Client: How can an antibody cover hydrophobic side chains on exposed strands while accommodating the charges of both signs around them? My target is a Parcubacteria protein containing the N-terminal domain of the ATP synthase F1 delta/epsilon subunit.

Target: MRLYIYKLDKTLYEGDADVVSLPAEDGEIAVLPHHAPIVTSLKKGTISVKNDSDKKVFSIESGFAEINQEQTILLVK

Starting antibody Fv: VH: EVQLVQSGAEVKKPGSSVKVSCKASGYTFLITLTHWVRQAPGQGLEWIGEITDTGSYTKYNQKFKDRATLTVDKSTSTAYMELSSLRSEDTAVYYCARIGFSPGTPPREVWGQGTLVTVSS VL: DIQMTQSPSSVSASVGDRVTITCKASQSIDDDLAWYQQKPGKSPKLLIYKSSSRQSGVPSRFSDSGSGTDFTLTISSLQPEDFATYFCQQFYSDPRTFGGGTKVEIK

Predicted complex (target, then binder):
């Protein structure tokens, strides 16, 4: 899936991702390609991005996620 | 380039409501976040809240959560801020600001010209 | 709410002077700080995100330093167009909060 992670001041990630784990308000969720459309708040925690053999992590204070079949957009603090 | 044009100045009585519009024109971003800030005479800047261009996500300063309502009309690229139960201390210039996010570029922030709201008896 | 204490409240300076403005947060905000310029009758204009760089079109004479709770905006050689009020803003946690402002005036 296509993944974008933005802070107000900079871009944290732009690229493909196989799996994204998010600290959603109701608990940790994993986003896979073709995930059903969802909008959710993010709480303090860690975003984990896996693409091929690469893994990246981002600590956040809060944010929101806009997920659909074409792309995942995260705007975080 | 990107421009934000706000609705004109308003004079309101205490207890009434005001709705300020903020129309964007120019380049389209992947996603935008519009936030609202006010500046009372002789005072600093105060953040009211923020809303995405689809309205899918809003966040309010707790101070305003019971009186402020942020909405958007994506078809006209217009954001709205409504403040109810107006008081004299709500007299201020109200600004919209838009942060646009696009692939391969740094985020960009643009401000509207401001809307003076005067609350008097 | 995170309080931002800005000093001085005003400064009188001449063209060519070095001007330093400080901003102190009531708790650590990492590098999540922005500096704005506001000229009379105009909306604020973003100058600098601390964690990144000067915005497009902002002169190199504007720089910032600091981290955590103590931050500084420096104008290395003041120009006539720099007479304005300057604000810091934290965006570490909601609500975003601004410093009280520093008015830079012609001496």
């Amino acid at each position: 899936m296509r993944l974008y992670i933005y802070k107000l001041d900079k871009t944290l990630y732009e690229g493909d991702a196989d799996v994204v784990s998010l600290p959603a308000e109701d608990g940790e969720i994993a986003v896979l390609p073709h995930h059903a459309p969802i909008v959710t708040s993010l709480k303090k925690g860690t975003i984990s991005v896996k693409n091929d053999s690469d893994k990246k992590v981002f600590s956040i204070e809060s944010g929101f996620a806009e997920i659909n079949q074409e792309q995942t957009i995260l705007l975080v603090k | 380039e990107v421009q934000l044009v706000q609705s004109g100045a308003e004079v309101k009585k205490p207890g009434s409501s005001v709705k300020v519009s903020c129309k964007a024109s120019g380049y389209t971003f992947l996603i935008t976040l519009t936030h609202w800030v006010r500046q009372a005479p002789g005072q600093g800047l105060e953040w009211i809240g923020e809303i995405t261009d689809t309205g899918s996500y809003t966040k309010y300063n707790q101070k305003f959560k019971d009186r402020a309502t942020l909405t958007v009309d994506k078809s006209t690229s217009t954001a709205y801020m409504e403040l109810s139960s107006l008081r004299s201390e709500d007299t201020a210039v109200y600004y919209c600001a838009r942060i646009g996010f696009s692939p391969g570029t740094p985020p960009r922030e643009v401000w509207g010209q401001g809307t003076l709201v005067t609350v008097s008896s | 709410d995170i309080q931002m204490t800005q000093s001085p409240s005003s400064v009188s300076a001449s063209v060519g002077d070095r001007v330093t403005i400080t901003c102190k947060a009531s708790q650590s905000i990492d590098d999540d700080l922005a500096w704005y310029q506001q000229k009379p009758g105009k909306s604020p204009k973003l100058l600098i995100y601390k964690s990144s760089s000067r915005q497009s079109g902002v002169p190199s004479r504007f720089s910032d330093s600091g981290s955590g709770t103590d931050f500084t905006l420096t104008i290395s050689s003041l120009q006539p167009e720099d007479f304005a009020t300057y604000f810091c803003q934290q965006f570490y946690s909601d609500p975003r909060t601004f410093g009280g402002g520093t008015k830079v005036e012609i001496k």

Consultant: All structures and outcomes here are computed predictions, not measurements. Antibody residues are marked heavy or light, and the rest belong to the target. Numbering is sequential along each chain.

Client: The first step is heavy P103→M, where the proline rests on Y4. Keep, cut, or indifferent?

Consultant: Cut; predicted binding worsens. Methionine reaches Y4 and E14, but heavy L30 leaves I73. Proline's rigidity may help shape the loop.

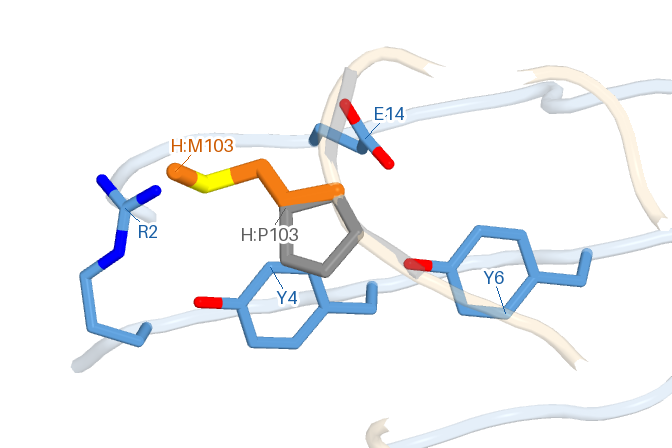
Heavy P103→M, with the old side chain gray, the new one orange, and target residues including Y4 and E14 blue. Dashes in these pictures mark polar contacts in a single prediction; the text counts only contacts that most of the models share.

Client: Take heavy F101→N + heavy S102→K + light Y92→H. The phenylalanine covers Y6, L8 and L75, the serine grazes Y6 and E14, and the tyrosine hydrogen-bonds to E61. Should I worry or hope?

Consultant: Worry; predicted binding is far worse. No reliable bound arrangement emerges. Losing the aromatic cover is a plausible cause, though the replacements cannot be separated.

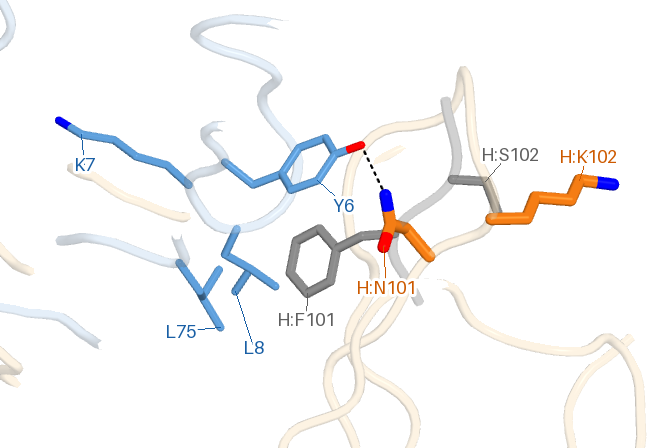
Heavy F101→N + heavy S102→K beside Y6, L8 and L75.

Client: Heavy L30 touches Y4, Y6 and I73; heavy S56 touches V39 and hydrogen-bonds to E66; heavy S102 skims Y6 and E14. Would heavy L30→V + heavy S56→P + heavy S102→P beat the parent sequence?

Consultant: Probably not; it is predicted to fall short. Valine keeps those contacts, and the prolines retain V39 and a faint E14 touch, respectively. Hydrogen bonds to E66 and, elsewhere, E61 disappear, which may contribute.

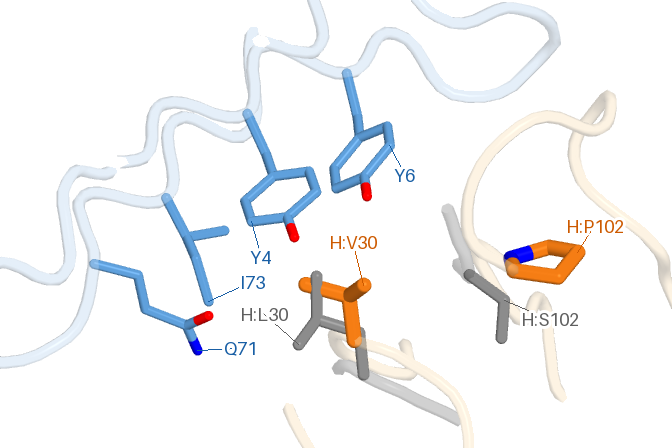
Heavy L30→V + heavy S102→P near Y4, Y6 and I73.

Client: Heavy I99 lies against L8, while heavy S102 brushes Y6 and E14. How is binding after heavy I99→V + heavy S102→G?

Consultant: Better, by prediction, so this becomes the parent sequence. Valine still meets L8, glycine grazes Y6, and heavy S56 gains F64. Smaller residues may let the loop settle more comfortably.

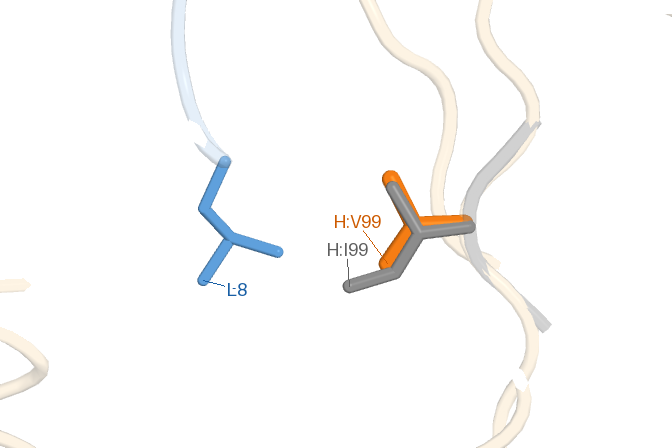
Heavy I99→V beside L8.

Client: Rank light Y49→M + light F91→K + light R96→L against the parent sequence. The framework tyrosine touches D9, the phenylalanine L8 and D9, and the arginine L8, close to K77.

Consultant: The variant is predicted stronger, and all three carry forward. Methionine keeps D9, lysine keeps L8, and leucine meets K77. L8 also trades heavy V99 for heavy H35. Removing arginine may relieve repulsion with K77, while lysine may complement nearby D9.

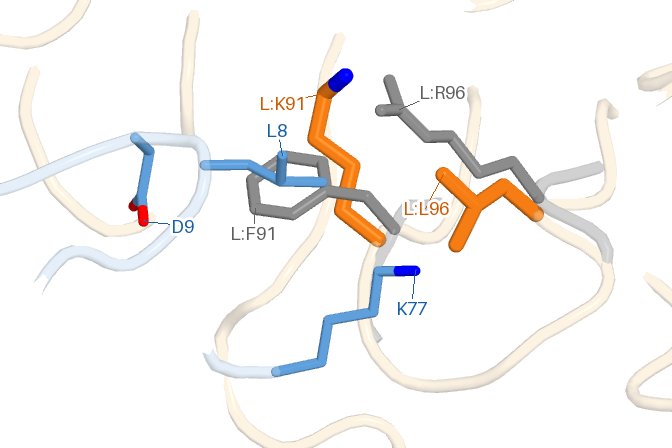
Light F91→K + light R96→L with L8, D9 and K77.

Client: Heavy H35 now touches L8. What is your call on heavy H35→L?

Consultant: Keep; predicted binding improves, and it joins the parent sequence. Leucine makes no lasting target contact, so contacts don't explain the gain.

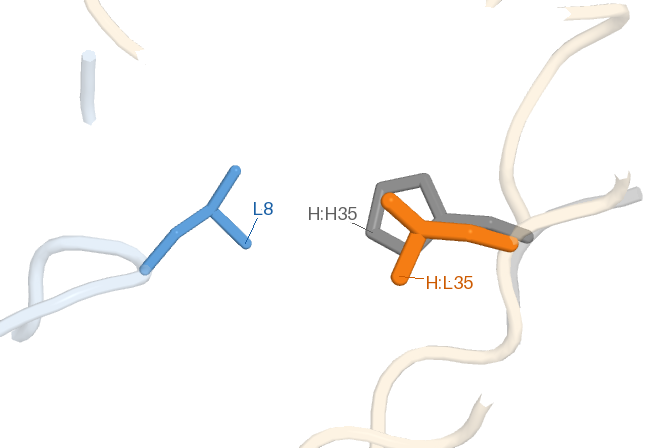
Heavy H35→L with L8.

Client: Heavy I31 sits against I73 and L75. Is heavy I31→L cause for concern or optimism?

Consultant: Neither; predicted binding hardly moves, so isoleucine stays. Leucine adds F64, and heavy L33 reaches L75, but either isomer seems adequate for this hydrophobic patch.

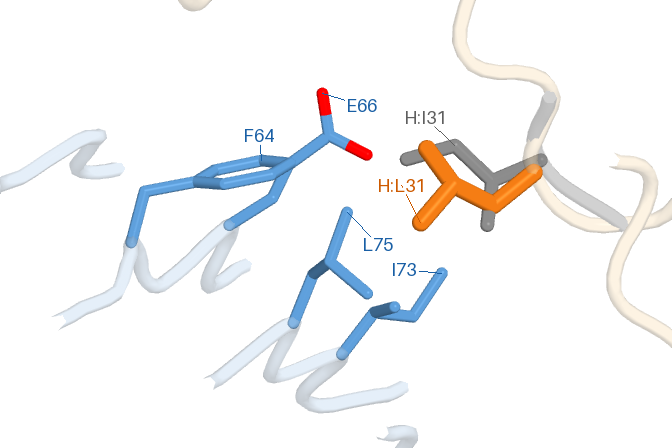
Heavy I31→L among F64, I73 and L75.

Client: Heavy L33 only grazes L8. If built, would heavy L33→F outdo the parent sequence?

Consultant: Probably not; modelled binding is weaker. The ring lies on L8 and L75, and contacts form elsewhere with L8 and D9. Those gains don't explain the decline; perhaps the bulk causes strain.

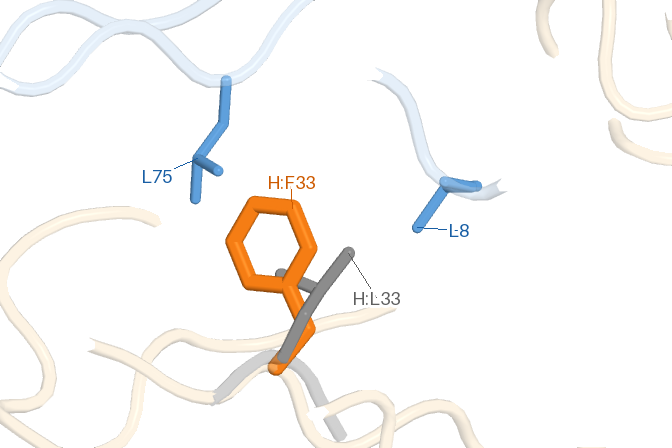
Heavy L33→F beside L8 and L75.

Client: Heavy S56 and heavy Y57 touch F64, and light K91 touches L8. How well does heavy S56→M + heavy Y57→M + light K91→H bind?

Consultant: Less well, the prediction says. Heavy M56 meets V39, heavy M57 spans V39, T40, S41 and F64, and histidine keeps L8. Losing tyrosine's ring or lysine's charge may outweigh the wider reach.

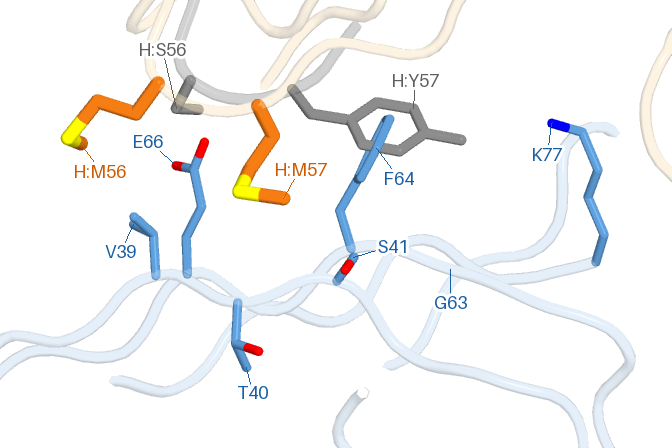
Heavy S56→M + heavy Y57→M near V39, T40, S41 and F64.

Client: Which ranks higher, the parent sequence with its serine against F64, or heavy S56→M alone?

Consultant: Neither; they are predicted equivalent, and serine stays. Methionine fits against V39 and F64. That points to the other two replacements, or the combination, for the previous step's loss.

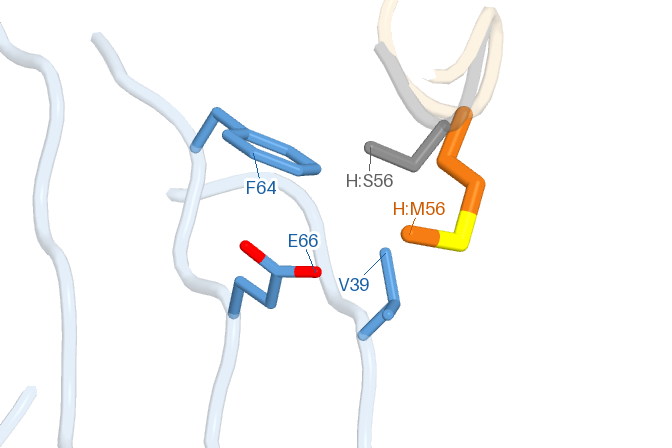
Heavy S56→M with V39, F64 and E66.

Client: Light L96 leans on K77. Keep, cut, or indifferent on light L96→Q?

Consultant: Cut; computed binding weakens. Glutamine only skims L8 and K77. Leucine probably suits the hydrocarbon stretch of that lysine better than a polar amide does.

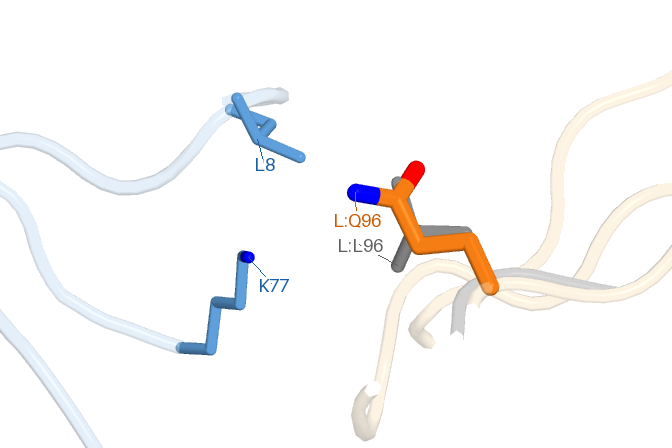
Light L96→Q near L8 and K77.

Client: Heavy E50 forms a salt bridge with K77, and heavy G104 has a backbone hydrogen bond to E14. Should heavy E50→W + heavy G104→N worry or encourage me?

Consultant: It should worry you; predicted binding falls sharply. Tryptophan reaches F64 and L75, but K77 loses both that bridge and its contact with light L96. Asparagine preserves the backbone bond, making tryptophan the likelier cause.

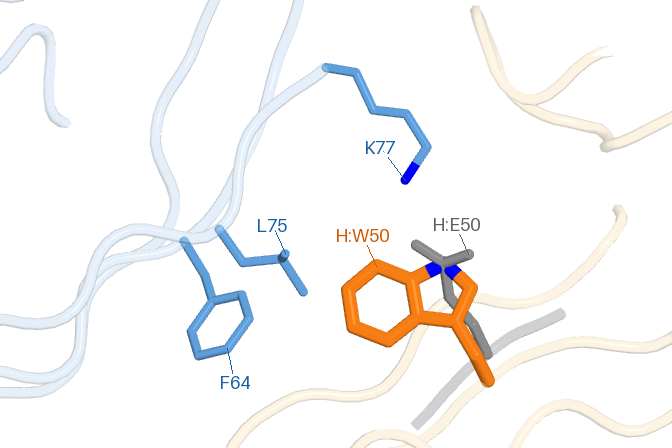
Heavy E50→W beside F64, L75 and K77.

Client: Light K91 rests on L8. Would light K91→D beat the parent sequence?

Consultant: No, it is expected to fall far short. Aspartate puts a negative charge near D9, and contacts elsewhere with F64, L75 and K77 slip. Repulsion probably unsettles the interface.

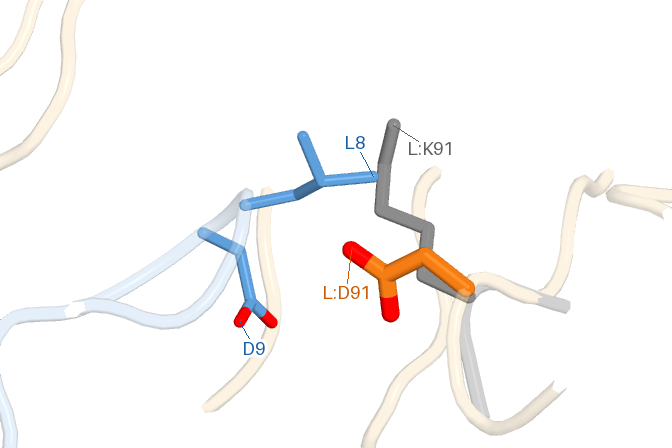
Light K91→D beside L8 and D9.

Client: Heavy L33 brushes L8, heavy P103 touches Y4, and heavy G104 bonds to E14. Where does heavy L33→I + heavy P103→F + heavy G104→R leave binding?

Consultant: About level in the prediction, so the parent sequence stands. Isoleucine meets L75, phenylalanine leaves Y4 and grazes E14, and arginine keeps the backbone bond. Light D31 gains a salt bridge to K10, while light K91 leaves L8. Gains and losses may cancel.

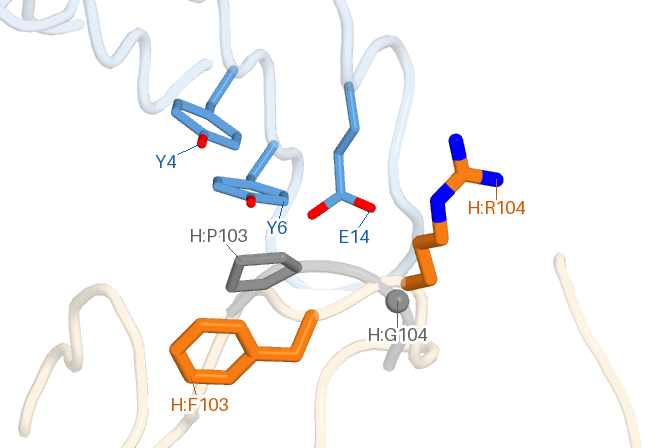
Heavy P103→F + heavy G104→R near Y4, Y6 and E14.

Client: Rank heavy S56→P + heavy G102→P + light M49→Y against the parent sequence. The serine touches F64, the glycine skims Y6 and E14, and the methionine touches D9.

Consultant: The parent sequence is predicted far stronger. Heavy P56 meets V39 and F64, heavy P102 grazes Y6, and tyrosine keeps D9. However, heavy L30 loses I73, heavy F101 loses L8, and heavy P103 loses Y4. The prolines may distort their loops, though the tyrosine could contribute.

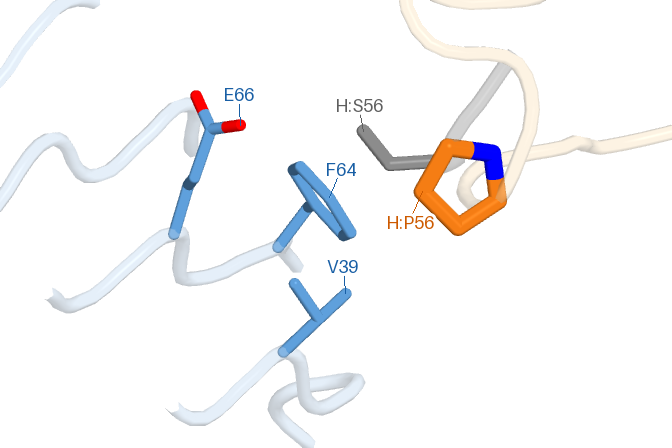
Heavy S56→P with V39, F64 and E66.

Client: Which design comes out best overall?

Consultant: The one carrying heavy H35→L + heavy I99→V + heavy S102→G + light Y49→M + light F91→K + light R96→L. It is predicted to bind far better than the start, with a confidently modelled interface.

Its sequence: VH: EVQLVQSGAEVKKPGSSVKVSCKASGYTFLITLTLWVRQAPGQGLEWIGEITDTGSYTKYNQKFKDRATLTVDKSTSTAYMELSSLRSEDTAVYYCARVGFGPGTPPREVWGQGTLVTVSS VL: DIQMTQSPSSVSASVGDRVTITCKASQSIDDDLAWYQQKPGKSPKLLIMKSSSRQSGVPSRFSDSGSGTDFTLTISSLQPEDFATYFCQQKYSDPLTFGGGTKVEIK

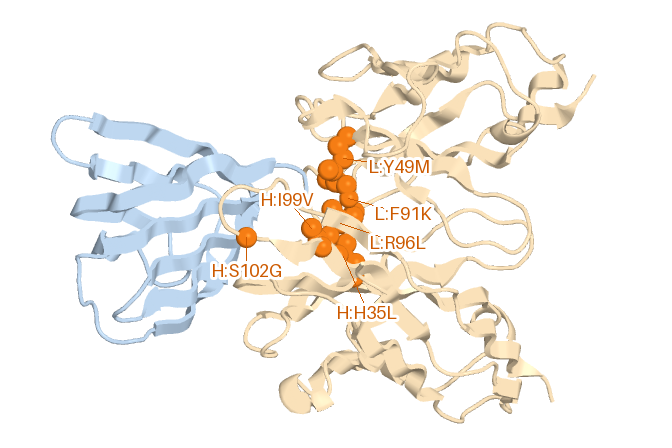
The final complex, with the target pale blue, the antibody pale orange, and replaced side chains as orange spheres.

Client: So what does this target want from a binder?

Consultant: The predictions favor a hydrophobic center: aromatic heavy F101 over Y6, L8 and L75, heavy Y57 against F64, and aliphatic heavy L30 and heavy I31 on I73. Around it, they favor acidic heavy E50 and light D94 with nonpolar light L96 at K77, and light K91 against L8. Hydrogen bonds run from light Y92 to E61, light S51 to D9, and the heavy G104 backbone to E14. Small residues at heavy 99 and 102 and leucine at heavy 35 also fare well. Several of these preferences rest only on grouped replacements or modelled contacts.

The predictions disfavor placing an acid at light 91 beside D9, a polar side chain at light 96, or a bulky ring at heavy 33. Less certainly, they argue against giving up heavy E50 or heavy F101, and against prolines at heavy 56 and 102 together. Extra contacts alone do not ensure better predicted binding.